The target is a glutathione peroxidase from Psoroptidia, possibly a single domain of it: MSGDSDWKSKETIYDFSAKDIDGNDVSMEKYKGHPLLVVNVATHCGLTKANYKQLNELYDQFEEKGLKIAAFPCNQFGGQEPGCDVEIKEFIKKNGVRFDMFAKIDVNGDSAHPMYKWLKAKQHGFLGFDGIKWNFTKFLVNKEGRAIKRYAPTVEPKNIEPDIVNIL

The starting design is a 75-residue minibinder: EELNEESEAEMREFAELLLKEFKDNGMDLSDPGDREKFLEFIADILADFHDDGMSEEIVEEFREEFKRVLREAAQ

Co-folded model of the target and the binder:
């Protein structure tokens, strides 16, 4: 009873935790005081190459100014993240990913991670539909842990830069 | 009431994204059979959106946009 609706009462992203790619429980409190970009990702999507490249570039440019990026592998869109955590780690190494990778989760439906249920409710989606539509949907979270903007899959990471600069 | 320009643009951009995903998997949109496969692919996605709360009205708007994008690409 309380677990299924507990996320509704949370004020900031810092009230959540998730498993990282190594299987460790990580509190989102690690991101306190930092702008945070949250992205659901996939290794086998047509958007993968450009998004990972540009996410790396944003991180390289803004890490020293406080930007954090948290990526959540998800297989719900076209089955384009089929690999286990080991295979995803190999992709991370091959592509020089330096930002934070989490364990694979669901983002839609009853099985969605509570943090994603919260994000979707805080930043409403398209025409009353809050669901995640595809791989590489982004949420921008300010230094106080509040979700302030949601970006469709087609918005490339480089185009989020002005909004990141505004909340550094 | 009318869809605003931002909503129409987002709907078209998403339709074009999924069409590109389909083409990148080697489908030939000049082939009627492959066009039918694209429509089946879209139907599955829209069913998932409906199950996750998208209204029937918006589902139909998306369906029509996918058909429009497909028609334009086949020319």
């Amino acid at each position: 009873m309380s677990g299924d609706s507990d996320w509704k009462s949370k004020e900031t992203i810092y009230d959540f935790s998730a498993k990282d790619i190594d299987g460790n429980d990580v509190s989102m409190e690690k991101y306190k005081g930092h702008p945070l970009l949250v992205v659901n990702v996939a290794t086998h999507c047509g958007l993968t190459k450009a998004n990972y490249k540009q996410l790396n570039e944003l991180y390289d440019q803004f890490e020293e100014k406080g930007l954090k990026i948290a990526a959540f592998p998800c297989n719900q869109f076209g089955g384009q993240e089929p690999g286990c955590d080991v295979e995803i780690k190999e992709f991370i190494k091959k592509n020089g990913v330096r930002f934070d990778m989490f364990a694979k989760i669901d983002v839609n439906g009853d099985s969605a991670h509570p943090m994603y249920k919260w994000l979707k409710a805080k930043q409403h989606g398209f025409l009353g539909f809050d669901g995640i539509k595809w791989n590489f949907t982004k949420f921008l979270v300010n230094k106080e842990g509040r979700a302030i903007k949601r970006y469709a899959p087609t918005v490339e990471p480089k185009n989020i830069e002005p909004d990141i600069v505004n909340i550094l | 009431e009318e869809l605003n320009e931002e909503s129409e643009a987002e709907m078209r951009e998403f339709a074009e994204l999924l069409l590109k995903e389909f083409k990148d998997n080697g489908m030939d949109l000049s082939d009627p059979g492959d066009r039918e496969k694209f429509l089946e692919f879209i139907a599955d996605i829209l069913a998932d959106f409906h199950d996750d709360g998208m209204s029937e009205e918006i589902v139909e708007e998306f369906r029509e946009e996918f058909k429009r994008v497909l028609r334009e690409a086949a020319q």

The site on the target is almost all loop. It includes a greasy stretch at F126, L127 and F129, the neighbouring K133 and W134, a segment from H44 to the helical L47, and flanking residues such as Q80, N108 and T154. The binder meets it mainly with its first two helices. Every effect here comes from comparing computer-predicted complexes, so neither structures nor outcomes are measured.

The first round swaps S to D at position 7 and F to Y at 62. Both binder residues lie against the target's F126, and S7 also meets L127. What is the expected change in affinity? An increase, so both swaps stay. The new residues keep the same partners, which leaves the gain unexplained.

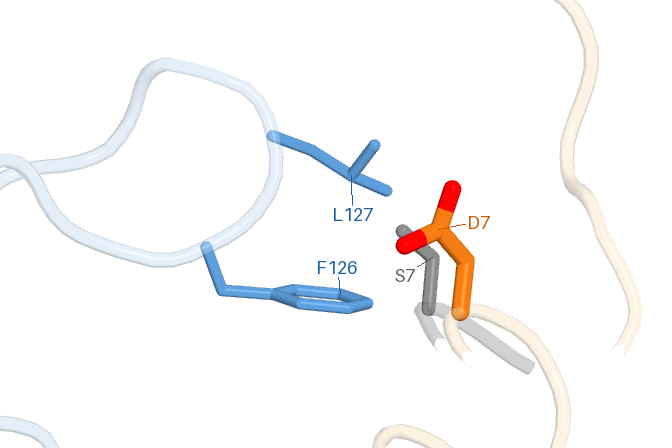
S to D at position 7 beside the target's F126 and L127, with the old side chain gray, the new one orange and target residues blue. These views use one predicted model apiece and draw its polar contacts as dashes; a bond that most other predictions lack is treated as absent in the text.

Next come M to Q at position 11, which rests on the target's F126, and I to L at 45, which rests on its W134. Would this be a stronger or a weaker candidate than the best design so far? Weaker, the prediction says, and it is dropped. Q11 still meets F126, but L45 only grazes W134, while the binder's F41 picks up the target's G78. A more polar neighbour for one ring or a looser fit against the other could be responsible.

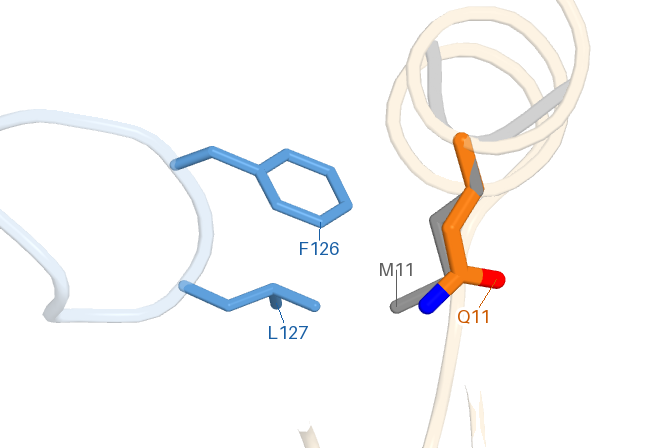
M to Q at position 11, with the target's F126 and L127.

Now take E to D at position 21 and D to L at 52. E21 hydrogen-bonds to the target's Q80 and G46 backbone, while D52 lies against N108 and F129 and bonds to the G109 backbone. Is this version predicted to bind better? Yes, and both swaps are kept. The shorter D21 holds both hydrogen bonds, and L52 keeps its packing without the G109 bond. Elsewhere the binder's L17 gains P153, though E10 loses a salt bridge to K133, E13 a bond to T154, and D7 its contact with L127. Leucine may suit F129 better than a charge does, but either swap could be helping.

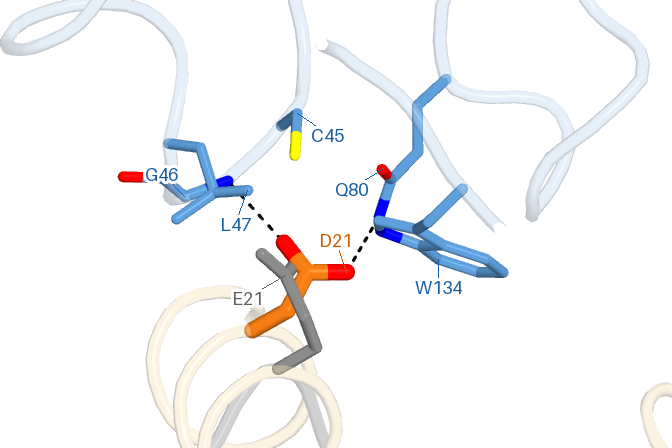
E to D at position 21, with the target's G46, Q80 and W134.

Four swaps follow: E to L at position 1, E to I at 2, A to R at 9 and D to G at 24. Only D24 reaches the target, just brushing G46. Which is modelled to bind more tightly, this variant or the best design so far? The variant, so all four carry forward. None makes a new contact, but the binder's D21 now packs against the target's W134 and hydrogen-bonds to it. Any benefit is probably indirect.

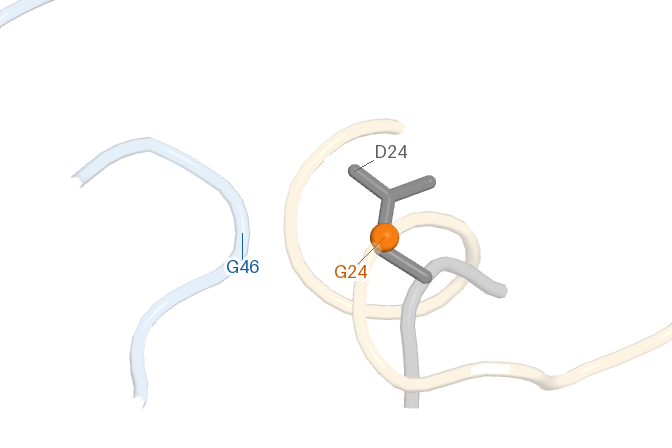
D to G at position 24, near the target's G46.

Consider L to W at position 17 with Y to I at 62. L17 sits against the target's L47, P153 and T154, and Y62 against F126. How is affinity expected to change? It falls steeply, and the pair is discarded. The model cannot place this binder with confidence. Tryptophan may be too bulky for its spot, or F126 may miss its aromatic partner.

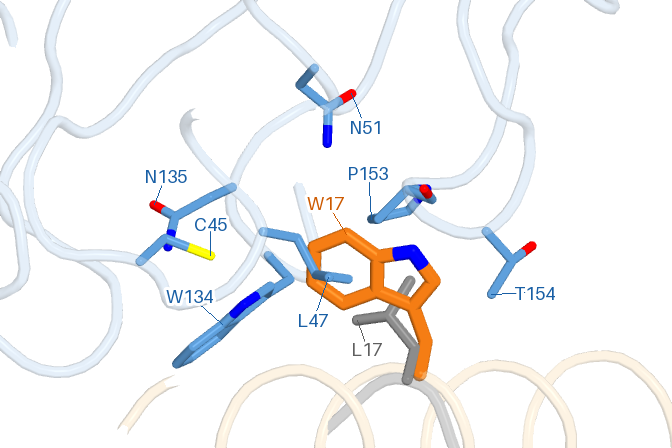
L to W at position 17, among the target's L47, W134, P153 and T154.

Another round swaps E to A at position 13, E to Q at 40, H to K at 50 and A to E at 74. E13 grazes the target's T154, and the others have no lasting contact. Stronger candidate or weaker? Neither, as the predictions are about equal, and the swaps are left behind. A13 settles against T154 and the rest stay clear, suggesting that these positions contribute little.

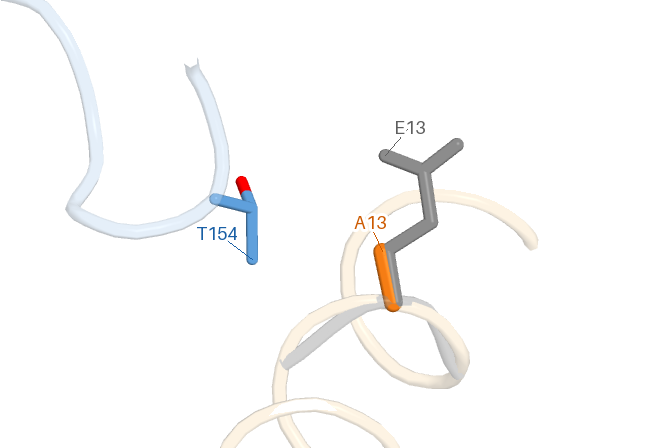
E to A at position 13, beside the target's T154.

Suppose the swaps are M to L at position 11, I to F at 45, F to L at 49 and I to V at 58. The old residues touch, in turn, the target's F126, W134, both F129 and K133, and L127. Does the model make this a better binder? No, a poorer one, and it is set aside. L49 loses K133 and the binder's D21 loses W134, although L3 gains L127 and Y62 gains K133. Every swap stays hydrophobic, so shape probably matters, but no single one can be blamed.

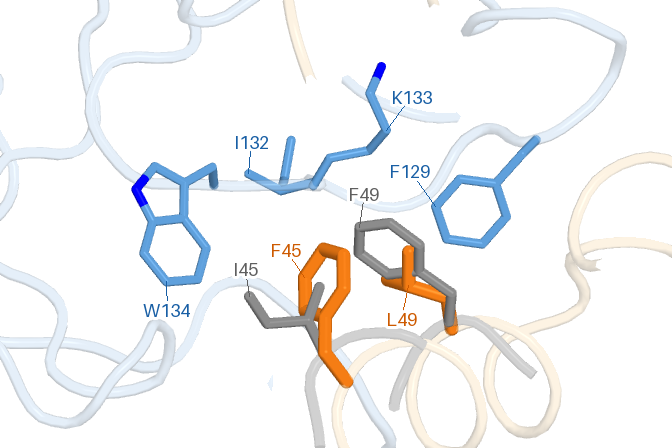
F to L at position 49 and I to F at 45, with the target's F129, K133 and W134.

Then come F to S at position 49 and L to S at 52. Both old residues cover the target's F129, with F49 also on K133 and L52 on N108. Which should bind more tightly in the prediction, this variant or the best design so far? The best design so far, by a wide margin. No reliable binding arrangement emerges, likely because two small polar serines cannot cover the F129 ring.

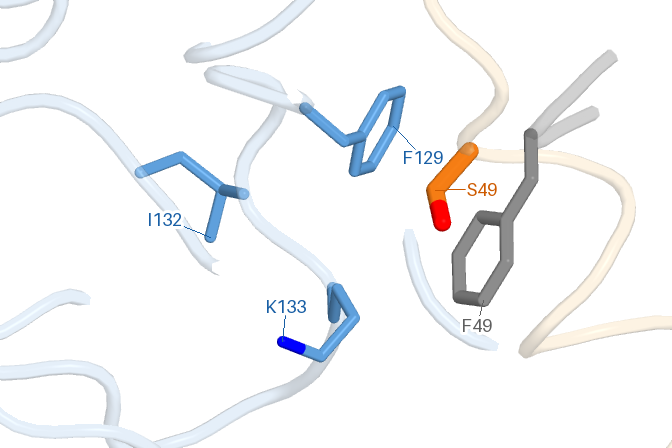
F to S at position 49, laid onto the earlier design's pose, with the target's F129 and K133.

Now try L to R at position 3 and D to L at 21. L3 hardly reaches the target's L127, whereas D21 hydrogen-bonds to its G46 backbone, Q80 and W134. What change in affinity is expected? A large decrease, so neither swap stays. R3 has no steady partner, and L21 packs against G46 and W134 but cannot make those bonds. Their loss is the likelier cause, and the return of the binder's D7 contact with L127 and E10 salt bridge with K133 does not make up for it.

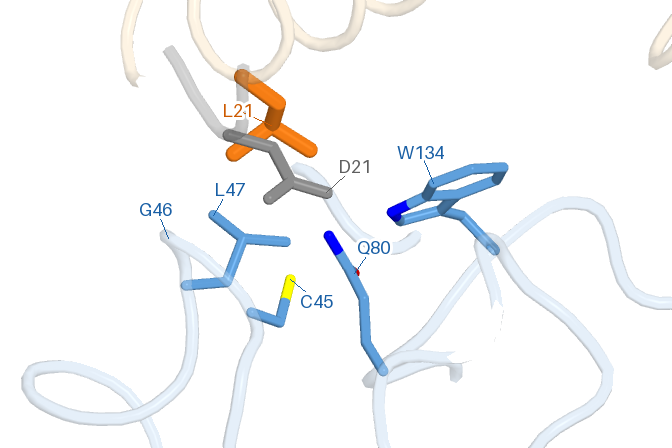
D to L at position 21, with the target's G46, Q80 and W134.

The next pair is E to D at position 13, at the edge of the target's T154, and F to L at 49, on its F129 and K133. Would the candidate be stronger or weaker? It is computed to be roughly equivalent, and is not adopted. D13 rests on T154, and this time L49 keeps both partners. Position 49 apparently can do without a ring, which hints that the earlier loss with L49 involved the accompanying swaps.

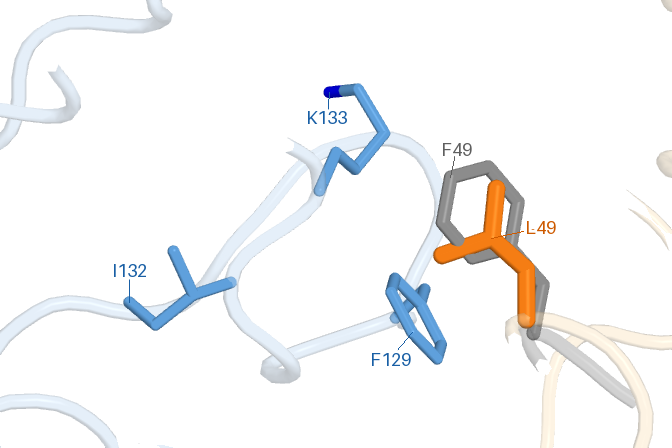
F to L at position 49, with the target's F129 and K133.

Take E to K at position 10, which lies on the target's F126, and K to R at 20, which lies on its L47. Is this predicted to beat the best design so far? No, it is far poorer and is dropped, with no dependable placement on the target. Reversing the charge at 10 may repel the target's nearby K133, though the milder swap at 20 cannot be cleared.

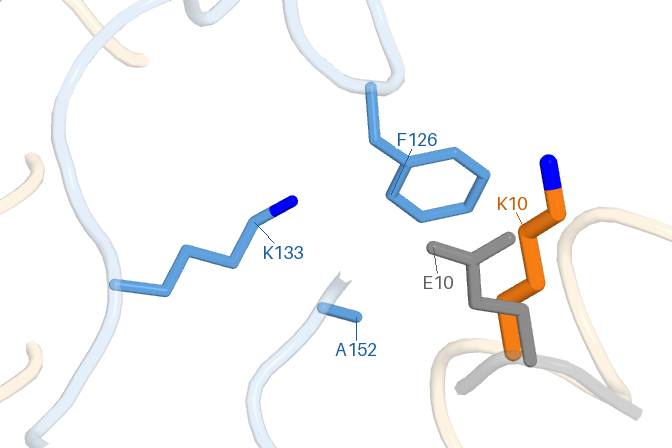
E to K at position 10, with the target's F126, K133 and A152.

Now the swaps are F to I at position 49, against the target's F129 and K133, and I to E at 58, against its L127. Which is expected to hold on more tightly, the variant or the best design so far? The best design so far, and by a lot. The model finds no convincing complex for the variant. A charge beside greasy L127 is a plausible cause, and branched isoleucine may also fit position 49 less well than leucine.

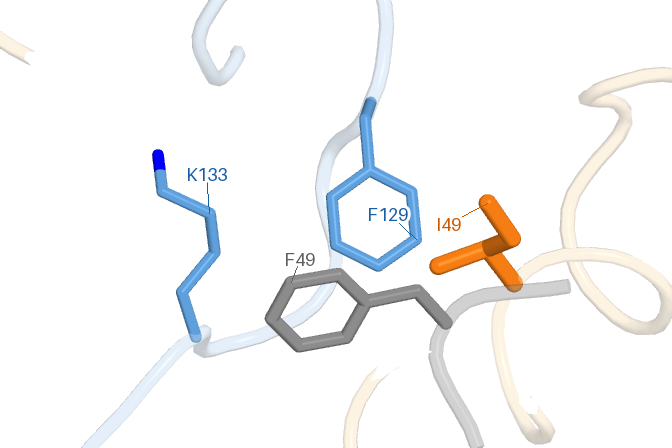
F to I at position 49, laid onto the earlier design's pose, with the target's F129 and K133.

Two binder residues on the target's W134 change together next: L to I at position 18 and I to V at 45. What is the expected shift in affinity? None to speak of, so the best design so far stands. Both new residues still press on W134, which seems to accept these modest changes in hydrophobic shape.

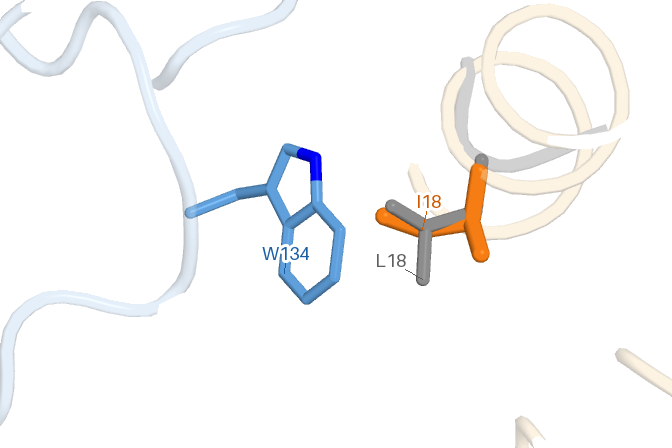
L to I at position 18, against the target's W134.

Consider D to I at position 7, beside the target's F126, with M to W at 54, beside its F129. Is the resulting candidate stronger or weaker? Much weaker in the prediction, and it is rejected. I7 adds L127, W54 spans F126, L127 and F129, and D21 gains L47, yet the binder's F49 and L52 both lose F129. The large tryptophan may be crowding out better packing.

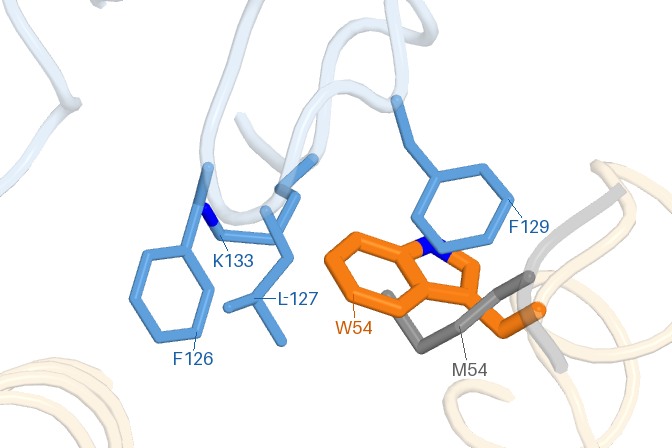
M to W at position 54, with the target's F126, L127 and F129.

L to I at position 18 returns, now with K to R at 23. L18 lies on the target's W134, while K23 has no steady contact. Does this version come out as a better predicted binder? Yes, and both swaps are kept. I18 stays on W134 and R23 stays off the target, so the contacts do not explain the gain. Since I18 made no net difference alongside V45, the credit remains uncertain.

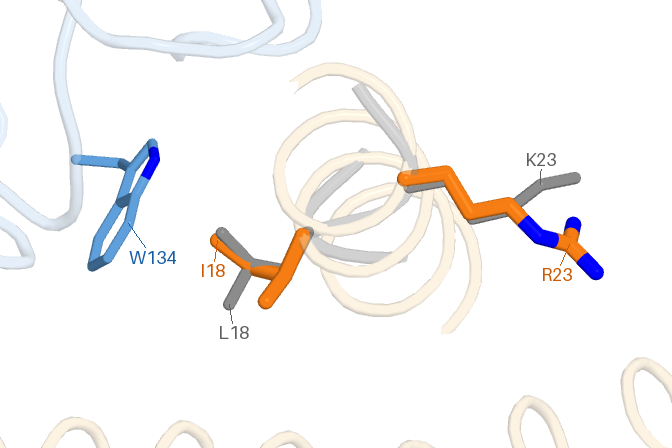
L to I at position 18 and K to R at 23, with the target's W134.

Take E to V at position 10 and D to Y at 21. E10 lies on the target's F126, while D21 nestles against C45, L47 and W134 and hydrogen-bonds to the G46 backbone, Q80 and W134. Which is modelled as the tighter binder, this variant or the best design so far? The best design so far, by a long way. The variant cannot be confidently positioned. Tyrosine is probably too large to reproduce the bonds of D21, and losing the acid at 10 may add to the cost.

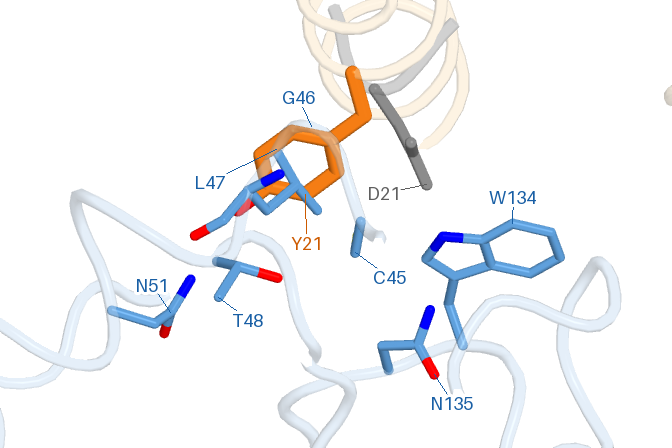
D to Y at position 21, laid onto the earlier design's pose, with the target's G46, L47 and W134.

The best design overall, with a confidently modelled interface and far better predicted binding than the start, is: LILNEEDEREMREFAELILKDFRGNGMDLSDPGDREKFLEFIADILADFHDLGMSEEIVEEYREEFKRVLREAAQ

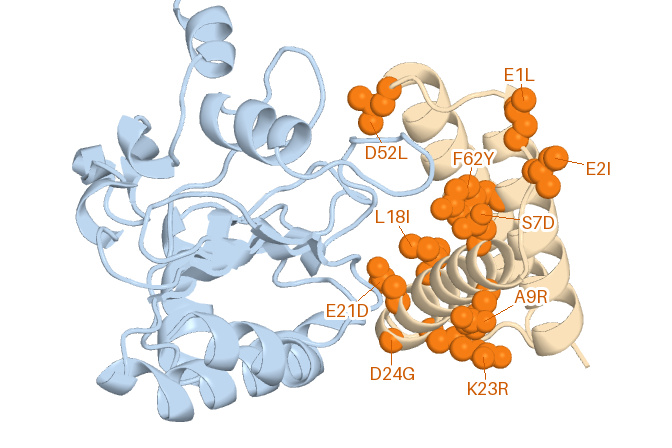
The final complex, with the target pale blue, the binder pale orange and side chains that differ from the start as orange spheres.

What does this target want? The predictions favor hydrophobic cover for its exposed rings. Binder residues F14, I18, F41 and I45 surround the target's W134, while F49, L52 and M54 cover F129, with leucine also tolerated at 49. M11 and Y62 meet F126, I58 meets L127, and a medium-sized L17 fits against L47, P153 and T154. Within this greasy face, the predictions favor an acid at binder position 21, bonding to the target's G46 backbone, Q80 and W134, and keeping the acid at 10, near its K133. Position 13 seems forgiving.

They disfavor variants with tryptophan at 17 or 54, serines at 49 and 52, a charge at 58, or no acid at 10 or 21. Because the swaps always came in groups, these are inferences about single positions, but they suggest that fit and well-placed hydrogen bonds count for more than added bulk.